Mutating a nanobody against a cyanobacterial acyltransferase

The target is an acyltransferase from Cyanobacteriota, possibly one domain of it: MRYQISCPGLPLAVYREVAAHLRQVTGVKADLLPQTSQQFDYNQSQVGGLWIEYGETADKVERERVKQILSYYQNRYGAWEEDTSDGEPQLT

The starting nanobody, numbered sequentially along its chain: EVQLVESGGGLVQAGGSLRLFCAASGFTVGNAPMAWLRQAPGKRREWVALIRISGRTYYADSVKDRFTISRDNAKNTVSLQMNSLKPEDTAIYFCARISVISGDLWGQGTQVTVSS

Here is the predicted structure of the unmutated complex.
């Protein structure tokens, strides 16, 4: 299951910082969402957001840590928007 | 306390229709992706439908064009309209919040039984 989030107007450097913090959590994968070929406006950001994925070793404690990290950045930069990928959700 | 409570399940004849409801408390349904999943006897749990925060919807191939997920922000509910029901649709149906921000949350489920 990959979660996808974005924050309007968030700088690329901050997205990279968030991803780096998330990757420090055991069993957590995270990276930036690249812009897709379906982009309709050349002035749009080159970063579409972040994806986050929990591995088998990420239990309740690790998931809570992820929420704490995301809350920290939400308080500084604005609310996260959750929109899943363009495909069907993958359930594990 | 945060919870989801499903209702509207029951017995229905094949070809019939049924509408499921999911009442949320402790959070707003419009602020997280919401889903319906199901589990048939002896089967693993499978997703059925998803509604994004934006309102965009997704469906499993097996239910596409027969089922419709919708959201009522005023009543704080999510619903699943199920038409042209088949015996293969027999399952326990679960409402879920799918959120990395707020955490995933599941209801207890409601039984749907489709007789031939």
């Amino acid at each position: 299951m990959r979660y996808q989030i974005s924050c309007p107007g968030l700088p690329l450097a901050v997205y990279r910082e968030v991803a780096a913090h998330l990757r420090q959590v055991t069993g957590v994968k995270a990276d930036l969402l690249p812009q897709t070929s379906q982009q309709f406006d050349y002035n749009q950001s080159q970063v579409g957001g972040l994806w986050i994925e929990y591995g088998e070793t990420a239990d309740k404690v690790e998931r809570e840590r992820v929420k704490q990290i995301l809350s920290y950045y939400q308080n500084r930069y604005g609310a996260w928007e959750e929109d899943t990928s363009d495909g069907e959700p993958q359930l594990t | 306390e945060v919870q989801l409570v499903e209702s509207g399940g029951g017995l229905v004849q094949a070809g019939g229709s049924l509408r499921l409801f999911c009442a949320a408390s402790g959070f707003t349904v419009g602020n997280a992706p919401m889903a319906w999943l199901r589990q048939a006897p002896g089967k693993r749990r499978e997703w059925v439908a998803l509604i994004r925060i934006s309102g965009r919807t997704y469906y499993a191939d097996s239910v596409k064009d027969r089922f419709t997920i919708s959201r009522d922000n005023a009543k704080n509910t999510v619903s699943l309209q199920m038409n042209s029901l088949k015996p293969e649709d027999t399952a326990i149906y679960f409402c879920a919040r799918i959120s990395v921000i707020s955490g995933d949350l599941w209801g207890q489920g409601t039984q749907v039984t489709v007789s031939s």

Nothing here rests on binding measurements; every structure and outcome is a prediction.

1. What do R56A, S99Q and G103S do to the starting design? Result: They are predicted to be very harmful, so the start remains the reference, meaning the best design so far. There, binder Ser99 hydrogen-bonds to target Glu82, while binder Arg56 and Gly103 only graze target Asp86 and Lys67, respectively. The variant cannot be placed reliably. A longer glutamine may not fit where serine bonds, though any of the mutations could be responsible.

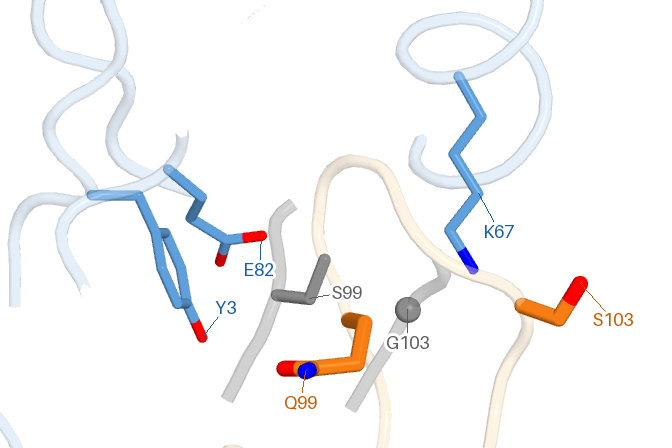
S99Q and G103S, with old side chains gray, new ones orange, and target Tyr3, Lys67 and Glu82 blue. Throughout, dashed lines are the polar contacts of just the one model drawn; the text counts only contacts that most of the models share.

2. How do R52K, I53V and Y58F in CDR2 fare? Result: They are predicted to be helpful, and this variant becomes the reference. Binder Arg52 forms a salt bridge with target Asp83; lysine pairs with target Asp86 instead, keeping the hydrogen bond to the Thr84 backbone but releasing Ser85. Binder Ile53 rests against target Glu82, whereas valine meets Asp83 and bonds to it through its own backbone. Binder Phe58 covers target Asp86 as well as Gly87. Together they may fit this acidic stretch better.

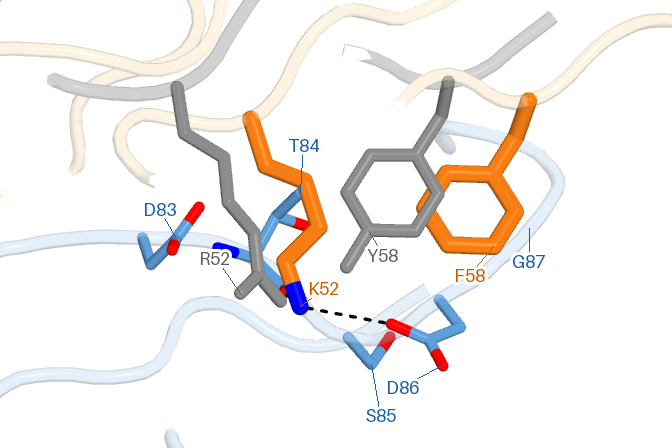
R52K and Y58F beside target Asp83 through Gly87.

3. What follows from V53R, S99R and V100E? Result: The predicted effect is strongly negative, and no dependable complex emerges. In the reference, binder Val100 nestles among target Tyr3, Ile52, Tyr54 and Leu70. Burying glutamate's charge among these largely nonpolar groups is probably costly, and the arginines may disturb hydrogen bonds to target Asp83 and Glu82.

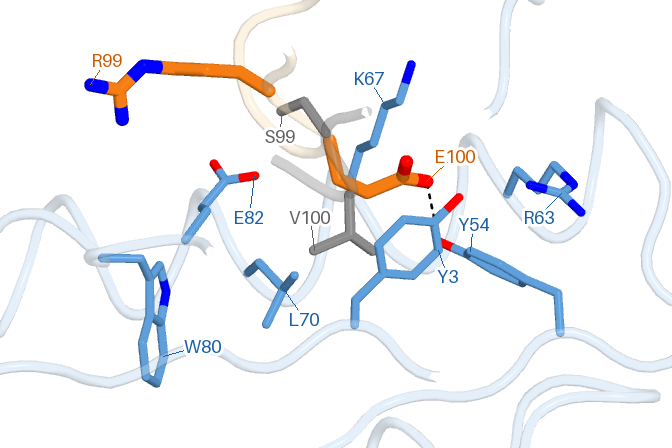
V100E and S99R with target Tyr3, Tyr54, Leu70 and Glu82.

4. What about F58K, A96M and V100Y? Result: The calculation strongly disfavors them and finds no convincing binding arrangement. Tyrosine may be too large for the pocket around binder Val100, while lysine removes the ring lying against target Asp86 and Gly87. Binder Ala96 has no consistent target contact to lose.

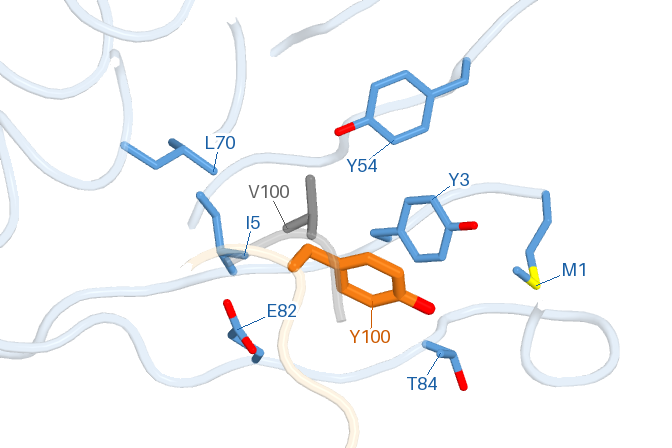
V100Y among target Tyr3, Ile5, Tyr54 and Leu70.

5. How does the binder respond to L50F and I98R? Result: The pair is predicted to be severely damaging, leaving its placement uncertain. In the reference, binder Ile98 lies against target Met1 and Tyr3, a patch that may suit a hydrocarbon better than charged arginine. Binder Leu50 only brushes target Thr84 and Gly87, but a phenyl ring could crowd them.

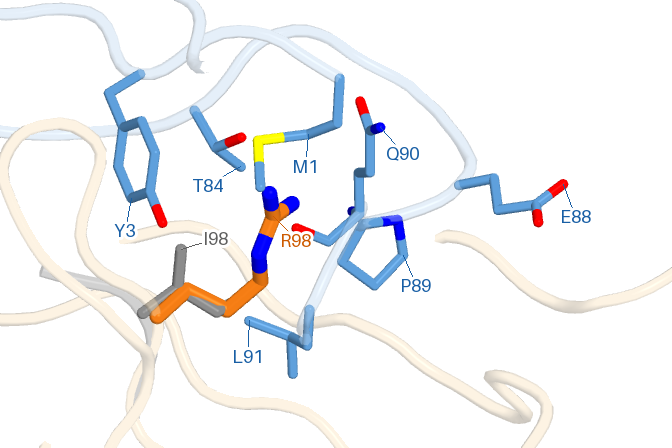
I98R, overlaid on the reference pose, near target Met1, Tyr3 and Leu91.

6. What happens with N31K and V100T? Result: They are expected to help, and both enter the reference. Binder Thr100 keeps valine's contact with target Tyr3 and its backbone hydrogen bond to target Glu82. It trades packing against target Ile52, Tyr54 and Leu70 for a hydrogen bond to Tyr54, plausibly because it offers a hydroxyl on a valine-like shape. Binder residue 31 skims target Glu82 before and after, and neither mutation can be credited alone.

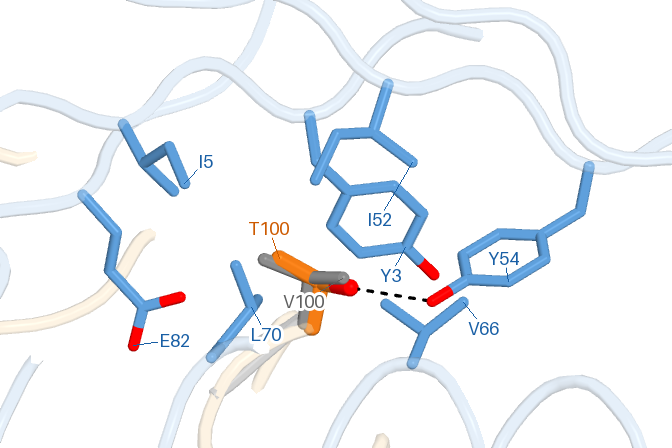
V100T with target Tyr3, Ile52, Tyr54, Leu70 and Glu82.

7. Where do V53L and I98T lead? Result: They are expected to hurt considerably. Binder Leu53 retains the interactions with target Asp83 and reaches Glu82. Binder Thr98 gains a hydrogen bond to target Tyr3 but leaves Met1. Elsewhere, binder Asp104 engages target Leu91 and Thr92, while binder Ser54 loses its backbone bond to target Asp83 and binder Phe58 leaves target Gly87. These mixed changes do not readily explain so large a setback.

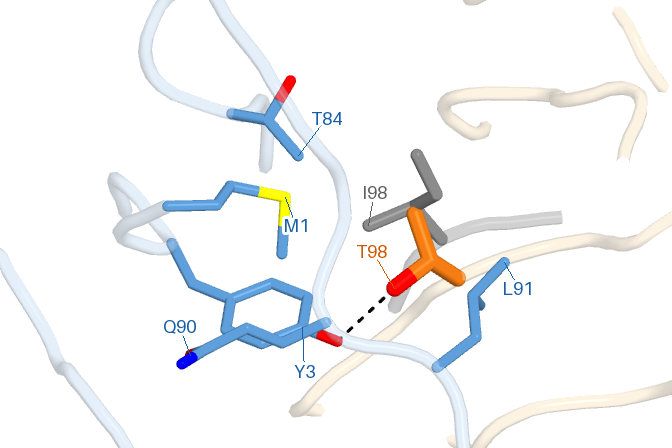
I98T beside target Met1, Tyr3 and Leu91.

8. What is the effect of K52N and I101G? Result: The variant is predicted to be very harmful, with no trustworthy bound structure. Binder Ile101 sits against target Leu70, Trp80 and Glu82 in the reference, and glycine has no side chain to fill that space. Neutral asparagine also cannot reproduce the salt bridge from binder Lys52 to target Asp86. Either loss could matter.

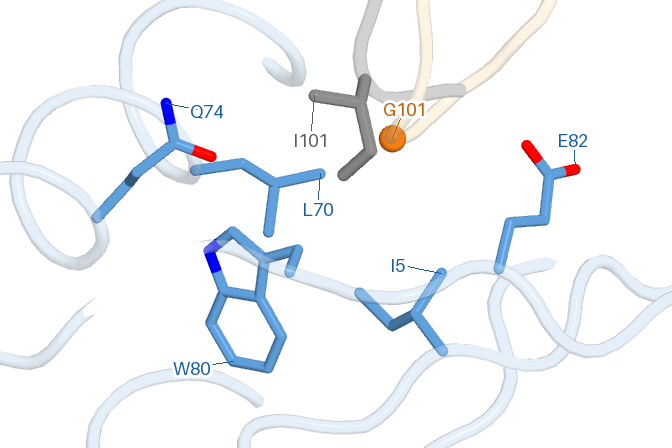
I101G with target Ile5, Leu70, Trp80 and Glu82.

9. How do K31N, K52R and S102K compare with the reference? Result: Their predicted effect is strongly negative. Binder Arg52 pairs with target Asp83 rather than Asp86 and bonds to the backbone of Gly87 rather than Thr84. Binder Asn31 has no lasting contact, and binder Lys102 puts a like charge near target Lys67. Binder Pro33, Trp47 and Ser54 also lose contacts, so despite some new packing, the loops may sit less well.

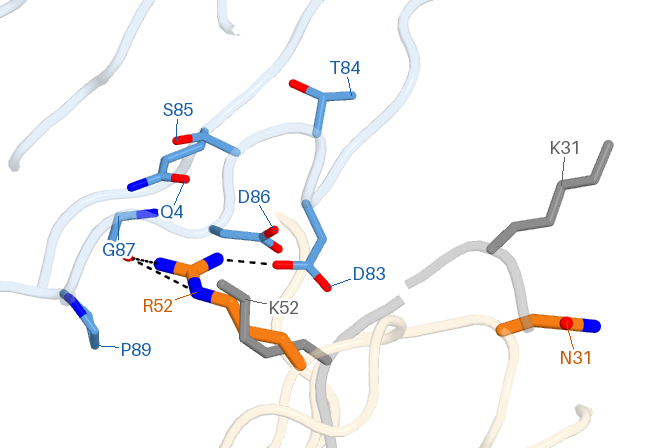
K52R and K31N with target Asp83, Thr84, Asp86 and Gly87.

10. What comes of K31V, L50D and T100S? Result: They are heavily disfavored by the calculation, which settles on no clear complex. Serine keeps the hydroxyl of binder Thr100 but lacks its methyl, perhaps loosening the fit against target Tyr3. Binder Asp50 would bring negative charge toward an already acidic target loop, while binder Lys31 has little contact to give up.

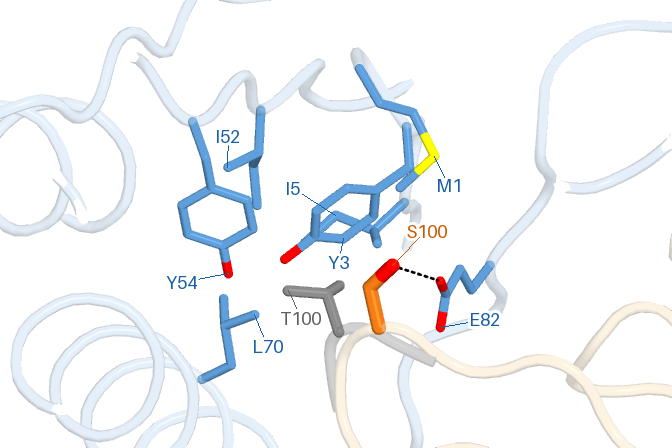
T100S among target Tyr3, Tyr54, Leu70 and Glu82.

11. What do K31R and S102Y bring? Result: They are predicted to be harmful. Binder residue 31 still only grazes target Glu82, and binder Tyr102 adds just a glancing touch of target Gln74 to serine's faint contact with Lys67. The larger side chains find no firm partner, but the contacts do not explain the decline.

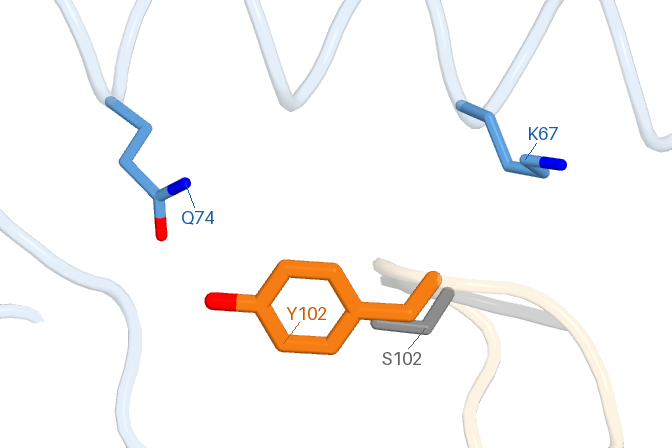
S102Y near target Lys67 and Gln74.

12. How do L50E and F58A turn out? Result: They are predicted to be highly damaging. Binder Glu50 hydrogen-bonds to target Thr84, which leucine hardly reaches. However, binder Ala58 loses the ring's packing against target Asp86 and Gly87, and binder Ser54 no longer bonds to target Asp83. Lost packing and added negative charge may outweigh the new bond.

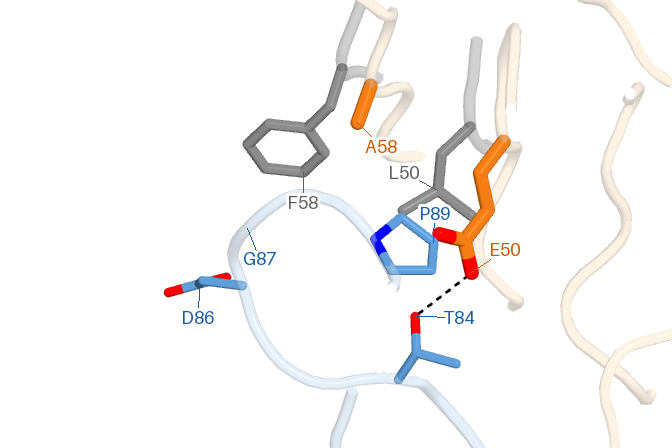
L50E and F58A beside target Thr84, Asp86, Gly87 and Pro89.

13. What about G30S, A32S and T100V? Result: The combination is predicted to be advantageous and becomes the reference. Binder Val100 gives up the hydrogen bond to target Tyr54 and again fits against Ile52, Tyr54 and Leu70. Like their predecessors, binder Ser30 makes no persistent contact and Ser32 merely brushes target Glu82. Restored packing may contribute, but both directions of the valine–threonine swap occur in favored variants, so the accompanying CDR1 mutations may matter.

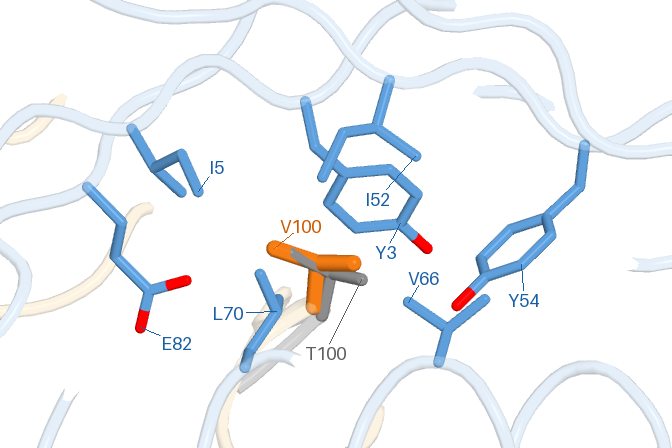
T100V with target Tyr3, Ile52, Tyr54 and Leu70.

14. What changes with K52H and I98V? Result: The predicted effect is negative. Binder His52 hydrogen-bonds to target Asp83 but lacks lysine's salt bridge to Asp86 and bond to the Thr84 backbone. Binder Val98 exchanges target Met1 for Leu91, and binder Ser54 loses its bond to target Asp83. Shorter, mostly neutral histidine may serve the acidic loop less well.

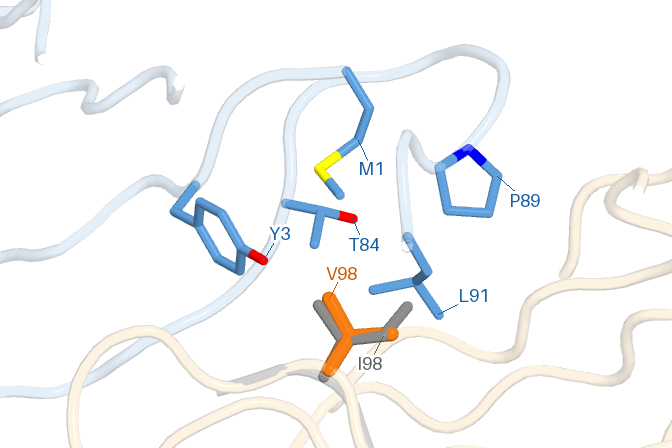
I98V near target Met1, Tyr3, Thr84 and Leu91.

15. How do P33F, I98L and V100A fare? Result: They are expected to hurt greatly, and the binder's position becomes uncertain. In the reference, binder Pro33 lies against target Asp83 and Thr84, where phenylalanine may clash. Leucine reshapes the side chain meeting target Met1, Tyr3 and Thr84, and alanine probably underfills the pocket occupied by binder Val100.

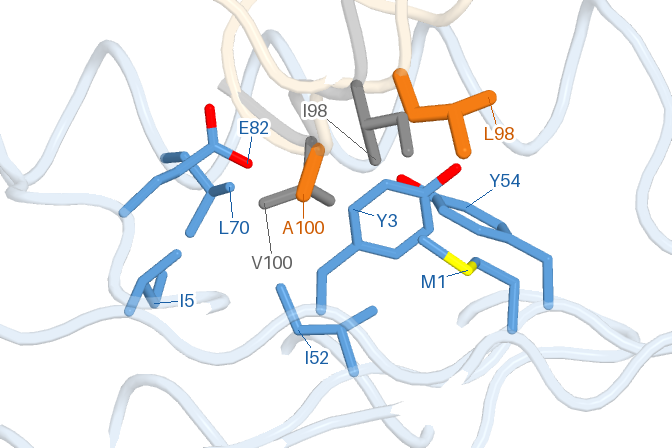
V100A and I98L among target Met1, Tyr3, Tyr54 and Leu70.

16. What follows from K31V, I101E and S102I? Result: The calculation strongly disfavors the variant and yields no reliable complex. Binder Ile101 rests against target Ile5, Trp80 and Glu82 in the reference, so glutamate would face both nonpolar groups and a like charge. That is a plausible cause, since binder residues 31 and 102 make only marginal contact, but it is not tested alone.

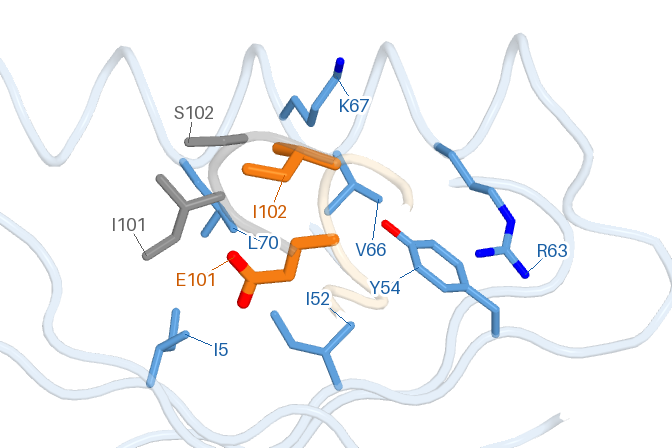
I101E and S102I, overlaid on the reference pose, near target Ile5, Lys67 and Leu70.

The best design is variant 13, carrying G30S, N31K, A32S, R52K, I53V and Y58F. It is strongly favored over the start, and its interface is modelled with confidence.

Its sequence: EVQLVESGGGLVQAGGSLRLFCAASGFTVSKSPMAWLRQAPGKRREWVALIKVSGRTFYADSVKDRFTISRDNAKNTVSLQMNSLKPEDTAIYFCARISVISGDLWGQGTQVTVSS

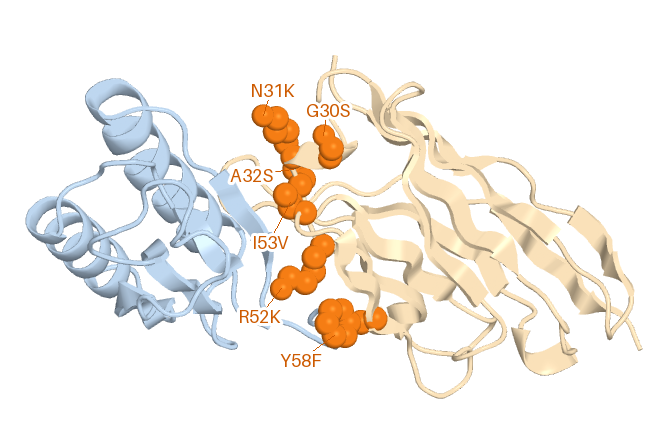
The final complex, with the target pale blue, the binder pale orange and side chains that differ from the start as orange spheres.

What does this target want from a binder? Because mutations come in groups, individual preferences are inferences. In CDR3, the predictions favor branched hydrophobic side chains: binder Ile98 against target Met1 and Tyr3, binder Val100 in the pocket formed by target Tyr3, Ile52, Tyr54 and Leu70, and binder Ile101 against target Ile5 and Trp80. Similarly sized threonine also appears acceptable at position 100. Alongside, binder Ser99 and Asp104 hydrogen-bond to target Glu82 and Tyr3, respectively.

Along the target's acidic stretch, the predictions favor binder Lys52 and Arg56 pairing with target Asp86, backbone bonds from binder Val53 and Ser54 to target Asp83, a compact binder Pro33 and an aromatic ring at position 58. Binder Leu37, Trp47 and Leu50 offer a nonpolar surface for the target's tail around Pro89 and Leu91. The predictions disfavor variants that put charge at binder positions 50 or 98–101, enlarge or shrink residue 100, strip the side chain at 58 or 101, or replace Lys52.